Biochemist: A loop glutamate stands out at this mostly helical site on our target, a putative HsdR-family type I site-specific deoxyribonuclease from Bacillaceae, possibly just one domain of it.

The target sequence is: MIPNRLQYPFYQLFQQLLPDEEHKDAIDALTHLVTDIIAEESLAIDWVNKEDVKREMRKKIKKQLRASIIPKDQLESVTQQIMSLAMVHYKR

The starting antibody Fv is: VH: QVQLVQSGAEVKKPGASVKVSCKASGYTSTRYIIHWVRQAPGQGLEWMGEIRASNGDTNYNEKFKSRVTMTRDTSTSTVYMELSSLRSEDTAVYYCARFLGGLGHDLWGQGTTVTVSS VL: DIQMTQSPSSLSASVGDRVTITCRASQGIDFYLAWYQQKPGKAPKLLIYSTDRLQTGVPSRFSGSGSGTDFTFTISSLQPEDIATYYCQQRDDYPLTFGQGTKLEIK

Predicted structure:
């Protein structure tokens, strides 16, 4: 559906990572958390080609995931997957 | 029904230790973080630290770091908070709360009253 | 440590009134702020997370706004069951810190 198109890929990522029904509210919250960071940081024009913007976005996402229920040994992989989705779906 | 059930009230003398338990029921996963928050009589809320249920990793508020130990027992789905060298100002209600990152503390135990008096 | 200062410390309002509570952080915390309700003798209850997102089952009369250092919690039409103490709480950096609380009473 068009209303959630930007969030849906991130929602799917978190569903795969946290498949248990008891994590449904956590998946929603993590999806909002990540997409809020991306929406704010992607305001720079042509940000996908700007290393300083990408570095700051990655740093903010990783900081928040580190405090979350995402396993520590998956932080780098999950952060990279989120960055890849951001560059595809939030390209300006 | 998912809930956190804490051990009962404690009365202690200064210099003693207290160990409060927090049992999770209704969970099928160990992917959660338990935070400990205390509230002195008539006062606000104070974060003491956290323990990650999946691996036992801890992060303590520096104010308590020399006196607090948080542990877990995965076989009983229980976490523990132990506070040593008790003082009268440690008199408080101690809460455990589930922290789901991005969401906050969405589930709280009923609280455990610890009274420190001579 | 990030200090969270709530205002006012207490207030009294009538049923149906619009109630506003503010929370100020001693440094920028982006959007990483939650609001909790605590009734006497009970554990806190999460109402709002990430500044403006309502927790499941929370009535729509509750709302939040703000960013950076200045945040607002609003009850659009006060109900009798809203008598409680309200706390803001930041989770941008360790240690997690709460505001001192705002006690809300009905006139």
């Amino acid at each position: 559906m068009i209303p959630n198109r930007l969030q849906y890929p991130f929602y799917q990522l978190f569903q795969q990572l946290l498949p248990d029904e008891e994590h449904k509210d956590a998946i929603d919250a993590l999806t909002h958390l990540v997409t809020d960071i991306i929406a704010e940081e992607s305001l720079a024009i042509d940000w996908v080609n700007k290393e300083d913007v990408k570095r700051e976005m990655r740093k903010k996402i990783k900081k928040q995931l580190r405090a979350s229920i995402i396993p520590k040994d998956q932080l780098e992989s999950v952060t990279q997957q989120i960055m890849s989705l951001a560059m595809v779906h939030y390209k300006r | 029904q998912v809930q956190l059930v804490q051990s009962g009230a404690e009365v202690k003398k200064p210099g003693a230790s207290v160990k409060v338990s927090c049992k999770a029921s209704g969970y099928t996963s160990t992917r959660y973080i338990i935070h400990w928050v205390r509230q002195a009589p008539g006062q606000g809320l104070e974060w003491m630290g956290e323990i990650r249920a999946s691996n036992g990793d801890t992060n303590y508020n520096e104010k308590f770091k020399s006196r607090v130990t948080m542990t877990r027992d995965t076989s009983t789905s229980t976490v523990y908070m132990e506070l040593s060298s008790l003082r009268s100002e440690d008199t408080a209600v101690y809460y455990c709360a589930r922290f789901l990152g991005g969401l906050g503390h969405d589930l709280w135990g009923q609280g455990t009253t610890v009274t420190v008096s001579s | 440590d990030i200090q969270m200062t709530q205002s006012p410390s207490s207030l009294s309002a009538s049923v149906g009134d619009r109630v506003t509570i503010t929370c100020r952080a001693s440094q920028g915390i982006d959007f990483y702020l939650a609001w909790y309700q605590q009734k006497p003798g009970k554990a806190p209850k999460l109402l709002i997370y990430s500044t403006d997102r309502l927790q499941t089952g929370v009535p729509s009369r509750f709302s939040g706004s703000g960013s950076g250092t200045d945040f607002t919690f609003t009850i659009s039409s006060l109900q009798p069951e809203d008598i409680a103490t309200y706390y803001c709480q930041q989770r941008d950096d360790y240690p997690l810190t709460f505001g001192q609380g705002t006690k809300l009473e009905i006139k």

Structural biologist: That is Glu22, which hydrogen-bonds to CDR-H1. Every structure and binding verdict here comes from computation, not measurement. Numbering is sequential along each chain; binder residues are marked VH or VL, and unmarked ones are the target's.

Biochemist: Is VL Asp92Tyr better, worse or a tie against the starting design?

Structural biologist: Worse, by prediction. This CDR-L3 position keeps its backbone hydrogen bond to Lys63 but trades a salt bridge for packing. VL Asp93 picks up a bridge to that lysine, apparently without making up the loss. The starting design remains the running best.

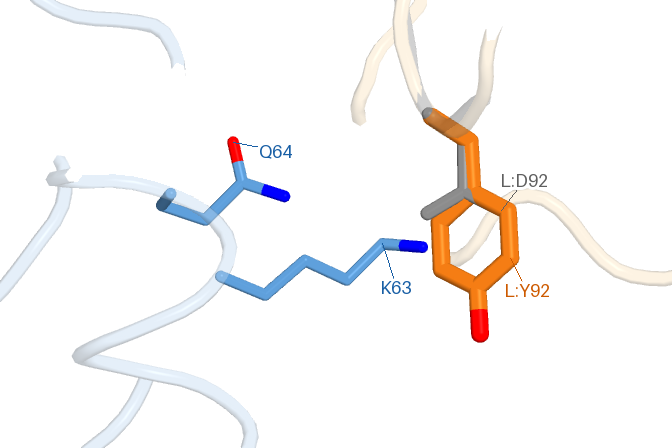
VL Asp92Tyr beside Lys63 and Gln64, with the old side chain gray, the new one orange and target residues blue. The close-ups each come from a single predicted structure, whose polar contacts are dashed; the discussion ignores those that don't recur across predictions.

Biochemist: Is VH Arg52Lys with VH Gly101Ala bad news for binding?

Structural biologist: No, predicted binding rises, and both changes enter the running best. In CDR-H2, the arginine hydrogen-bonds to the backbones of Arg66 and Ser68, while lysine keeps only the Arg66 bond. In CDR-H3, the glycine just grazes the target, whereas alanine packs against Ser68. VH Arg98 gains a salt bridge to Asp25, though VL contacts with Ala29 and Leu33 fade. The added methyl may fill a small gap, but neither change can be credited alone.

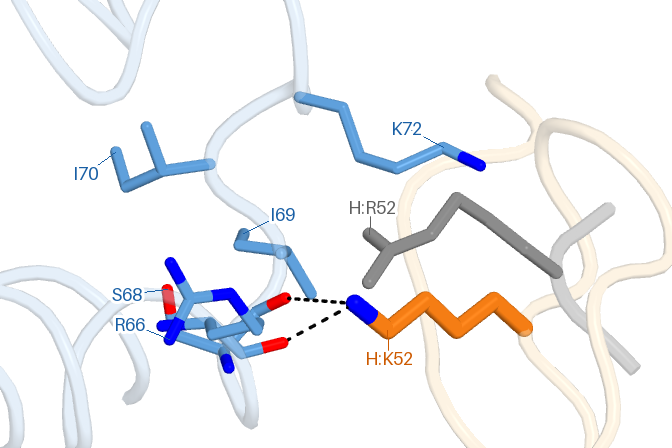
VH Arg52Lys near Arg66, Ser68 and Ile69.

Biochemist: Suppose we add VH Ser29Gln and VH Leu100Ile. Is this a poorer binder?

Structural biologist: Yes, it is predicted to be poorer. In CDR-H1, glutamine keeps the backbone bond to Glu22 but replaces serine's side-chain bond with packing on Asp20 and Glu22. VH Tyr27 also loses its Glu22 contact. Isoleucine rests on Asp25 and Ala26 as leucine does, so I suspect the glutamine, without proof.

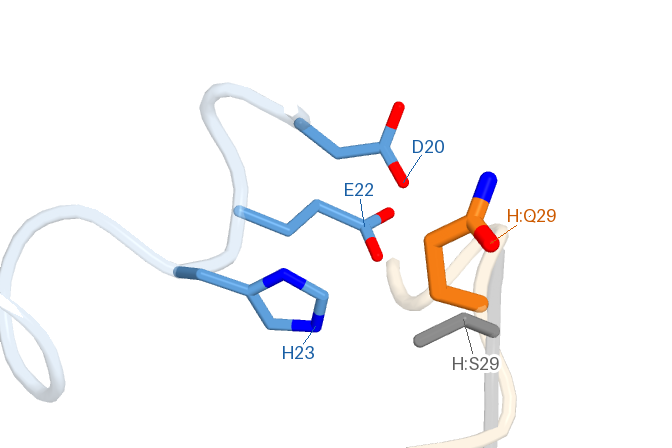
VH Ser29Gln with Asp20, Glu22 and His23.

Biochemist: How would you label VL Tyr49Leu?

Structural biologist: Far worse in the prediction. This framework tyrosine only brushes His32, yet with leucine the complex has no reliable arrangement. So slight a contact doesn't explain that; perhaps the ring supports the neighboring loops.

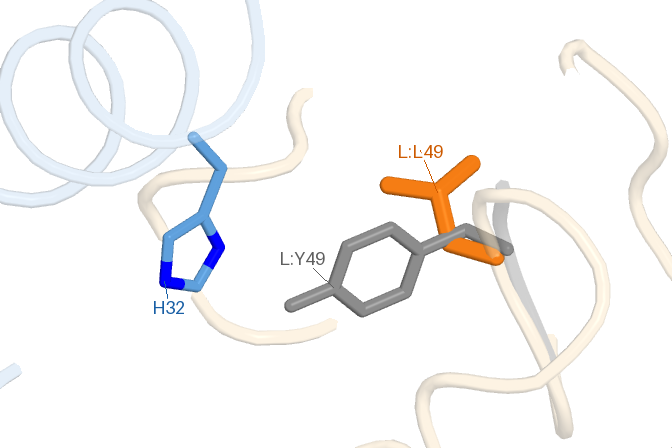
VL Tyr49Leu near His32, with the variant laid onto the earlier design's pose.

Biochemist: Does binding suffer with VH Tyr27Asp plus VL Tyr49Trp?

Structural biologist: Yes, predicted binding suffers badly. Tryptophan makes fuller contact with His32, but aspartate puts a negative charge beside Glu22, where the tyrosine packs. VH Thr28 loses its hydrogen bonds to Glu22, VH Ser29 loses its backbone bond, and VL Asp30 ends up near another acid, Glu40. Repulsion is plausible, though the tryptophan may share the blame.

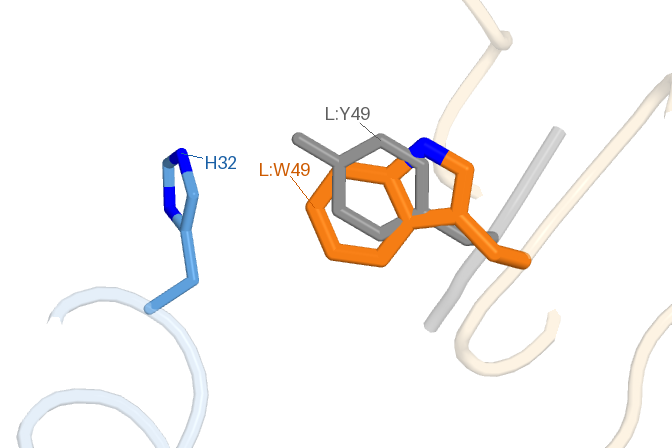
VL Tyr49Trp beside His32.

Biochemist: If VL Arg91His is present, does binding weaken?

Structural biologist: No, it is expected to stay about level, so the running best stands. The CDR-L3 arginine hydrogen-bonds to Gln64; histidine makes no lasting contact, while VL Tyr32 gains packing on Leu33. That hydrogen bond seems dispensable.

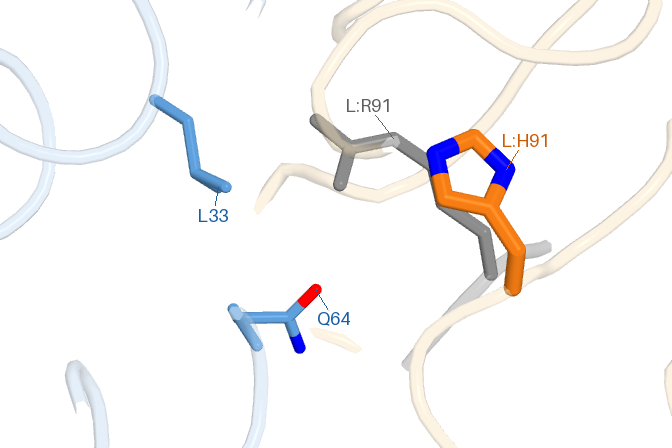
VL Arg91His near Leu33 and Gln64.

Biochemist: Better, worse or a tie for VH Ala101Pro?

Structural biologist: Much worse, as modelled. Alanine sits against Ser68, but the proline variant finds no convincing placement. Proline restricts the backbone and removes its amide hydrogen, which may distort CDR-H3.

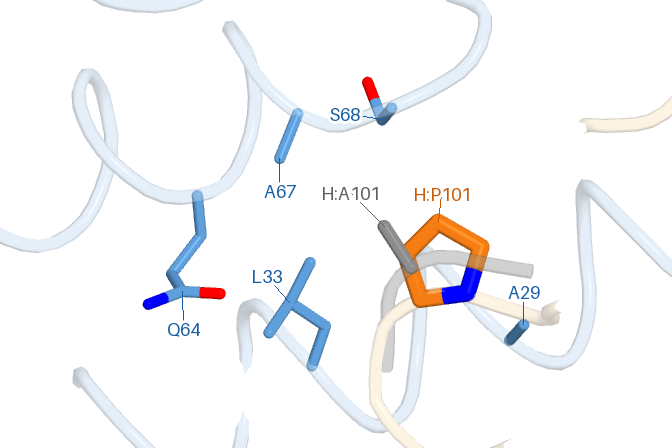
VH Ala101Pro among Ala29, Leu33, Gln64, Ala67 and Ser68.

Biochemist: Is VH Ile33Leu bad news?

Structural biologist: Yes, predicted binding drops sharply. This CDR-H1 isoleucine packs on both Ser68 and Ile69 of a target loop. Leucine keeps only Ser68, and VH Arg31 loses contact with Leu18 and Pro71. The side chains are equal in size, so branching probably matters to the fit.

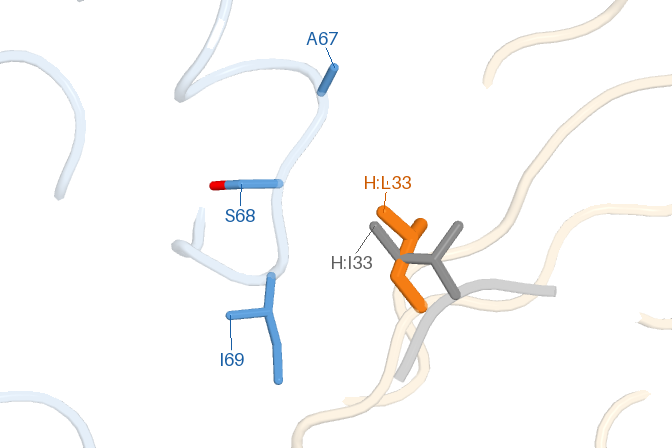
VH Ile33Leu against Ala67, Ser68 and Ile69.

Biochemist: Suppose the change is VH Ser29Glu. A poorer binder?

Structural biologist: Yes, far poorer by prediction. Serine's backbone and side-chain bonds to Glu22 vanish, glutamate finds no stable partner, and VH Arg31 again leaves Leu18 and Pro71. Taken with the glutamine variant, this suggests a short hydroxyl suits the spot, and an acid is probably repelled by Glu22.

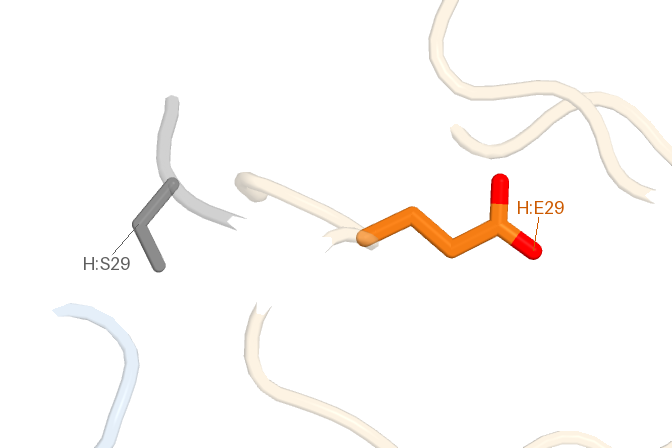
VH Ser29Glu, with the old binder laid onto the new pose and no target residue close enough to draw.

Biochemist: What label fits VH Arg98Lys with VL Tyr32Phe?

Structural biologist: Far worse, in computed terms. Lysine fails to keep the CDR-H3 arginine's salt bridge to Asp25. In CDR-L1, phenylalanine adds Leu33 and Ile37 to the tyrosine's Gln64 contact. However, VH Asp57 loses its bridge to Lys72, VH Leu100 leaves Ala26, and VH Ala101 leaves Ser68. Arginine's reach may matter, but the changes aren't separated.

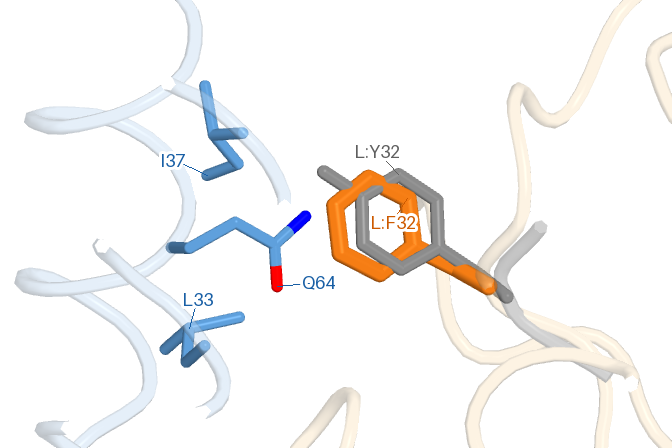
VL Tyr32Phe with Leu33, Ile37 and Gln64.

Biochemist: Does VH Ile33Tyr plus VH Leu100Tyr hurt binding?

Structural biologist: Yes, severely, the prediction says. The original side chains pack on Ser68 and Ile69, and on Asp25 and Ala26, respectively. With both tyrosines, no trustworthy complex emerges. Either ring, or both, may be too bulky for these close contacts.

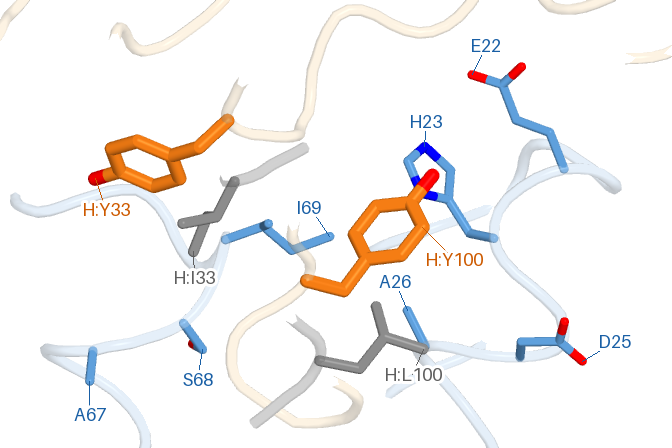
VH Leu100Tyr and VH Ile33Tyr near Asp25, Ala26, Ser68 and Ile69.

Biochemist: With VH Asp57Ser and VL Arg91Trp, would we have a weaker binder?

Structural biologist: Yes, a much weaker one is predicted. Serine gives up the CDR-H2 salt bridge to Lys72, while tryptophan swaps the Gln64 hydrogen bond for packing on Leu33 and Gln64. Since histidine at VL 91 loses that bond harmlessly, the missing bridge or tryptophan's bulk is the likelier cause.

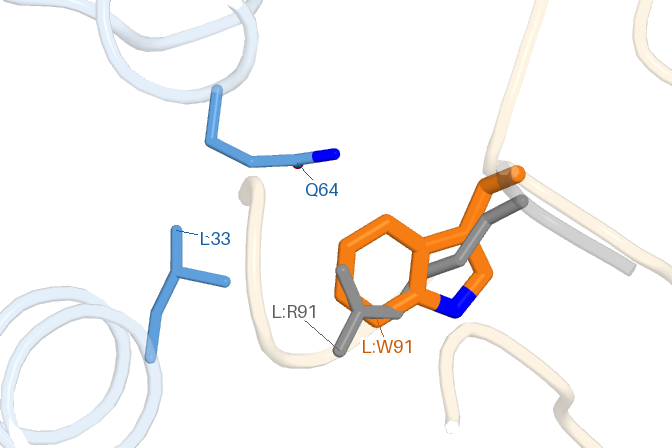
VL Arg91Trp beside Leu33 and Gln64.

Biochemist: Is VL Tyr32Leu better, worse or a tie?

Structural biologist: Better, by prediction, and it joins the running best. Tyrosine packs on Gln64, whereas leucine only skims Leu33 and Gln64. VL Asp93 gains a salt bridge to Lys63, while VL Arg91 loses its Gln64 bond and VH Arg31 its Pro71 contact. The contacts don't fully explain the gain; a smaller side chain may let VL settle more comfortably.

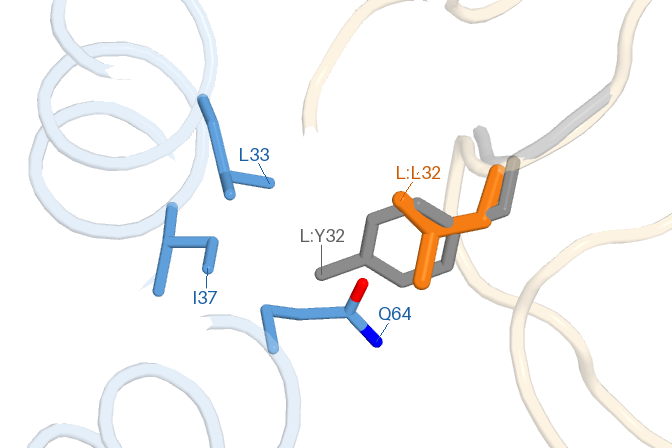
VL Tyr32Leu near Leu33, Ile37 and Gln64.

Biochemist: Is VH Arg31Lys with VH Ser54Glu bad news?

Structural biologist: No, the predicted effect is neutral, and neither is kept. Lysine packs on His23 just as arginine does. The CDR-H2 serine has no consistent contact, and glutamate merely grazes Ile69 and Pro71, so little changes at the interface.

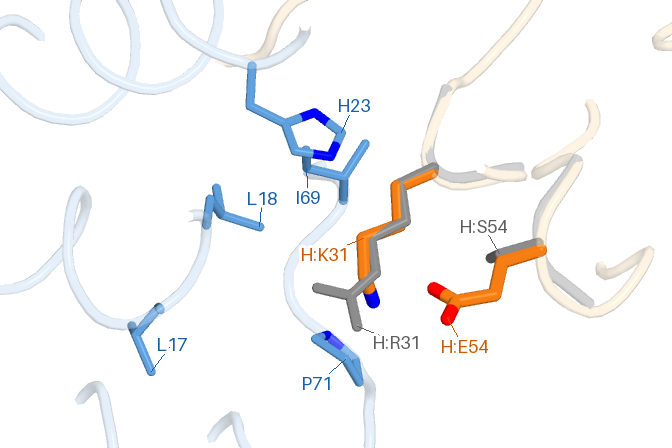
VH Arg31Lys and VH Ser54Glu near His23, Ile69 and Pro71.

Biochemist: Suppose VL Asp30Ser is present. Is binding poorer?

Structural biologist: No, it is modelled as about equal, and the running best stands. This CDR-L1 position exchanges a salt bridge with Lys60 for a hydrogen bond to Glu40, and VH gains contacts with His23, Ser68 and Pro71. With opposite charges nearby, either polar side chain can apparently find a partner.

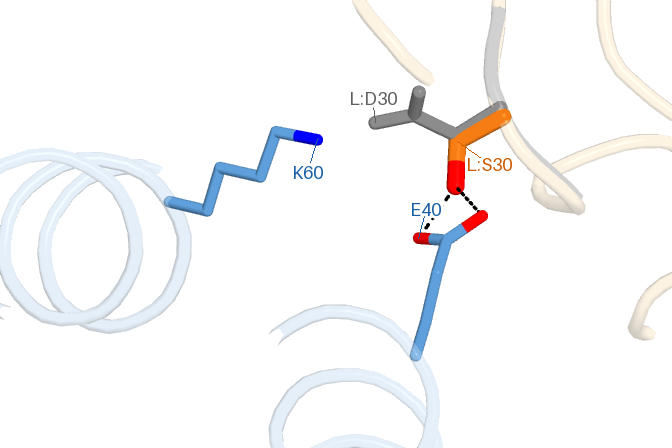
VL Asp30Ser with Glu40 and Lys60.

Biochemist: How do you label VH Tyr32Arg with VL Leu32Tyr?

Structural biologist: Far worse, as predicted. In CDR-H1, arginine hardly touches Ile69, like the tyrosine it replaces. The restored VL tyrosine packs on Gln64 and the VL Arg91 bond returns, but VL Phe31 loses Ile37 and VL Asp93 loses Lys63. The reversal undoes an earlier gain, and the size of the drop suggests the arginine costs something too.

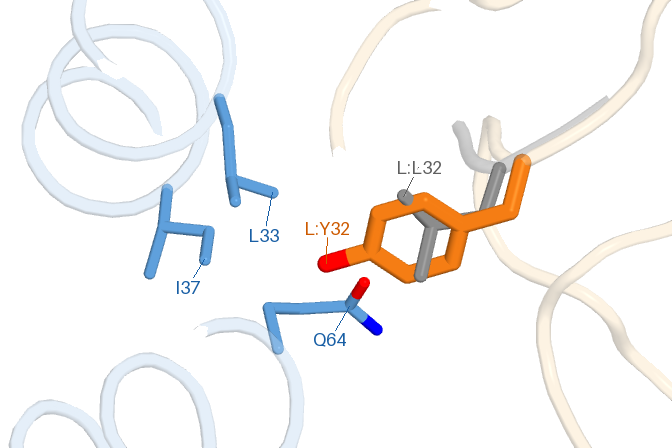
VL Leu32Tyr near Leu33, Ile37 and Gln64.

Biochemist: Which design is best overall?

Structural biologist: The one carrying VH Arg52Lys, VH Gly101Ala and VL Tyr32Leu. It is predicted to bind far better than the start, with a confidently modelled interface.

Its sequence is: VH: QVQLVQSGAEVKKPGASVKVSCKASGYTSTRYIIHWVRQAPGQGLEWMGEIKASNGDTNYNEKFKSRVTMTRDTSTSTVYMELSSLRSEDTAVYYCARFLAGLGHDLWGQGTTVTVSS VL: DIQMTQSPSSLSASVGDRVTITCRASQGIDFLLAWYQQKPGKAPKLLIYSTDRLQTGVPSRFSGSGSGTDFTFTISSLQPEDIATYYCQQRDDYPLTFGQGTKLEIK

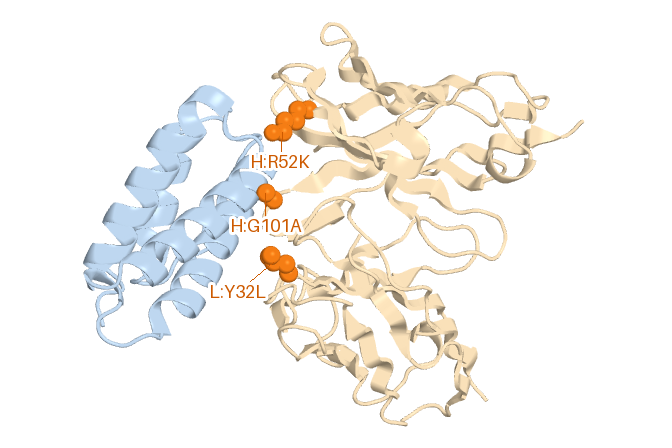
The whole final complex, with the target pale blue, the binder pale orange and side chains that differ from the start as orange spheres.

Biochemist: So what does this target want from a binder?

Structural biologist: The predictions favor small hydrogen-bonding side chains at Glu22, namely VH Thr28 and VH Ser29, with VH Tyr27 packing alongside. They favor closely fitting aliphatic groups: VH Ile33 on Ser68 and Ile69, VH Ala101 on Ser68, and VH Leu100 on Asp25 and Ala26. VH Lys52 bonds to the Arg66 backbone.

The best model also pairs charges: VH Arg98 with Asp25, VH Asp57 with Lys72, VL Arg53 with Asp36, and VL Asp92 and VL Asp93 with Lys63. Of these, only VL Asp92 is probed by a lone change. Leucine is preferred over tyrosine at VL 32, and tyrosine over leucine at VL 49, although the winners scarcely touch the target. VL 30, VL 91, VH 31 and VH 54 appear to allow some variation.

The predictions argue against acids near Glu22, proline at VH 101, leucine at VH 33, and tyrosines at VH 33 and VH 100 together. They also disfavor giving up a salt bridge for aromatic packing.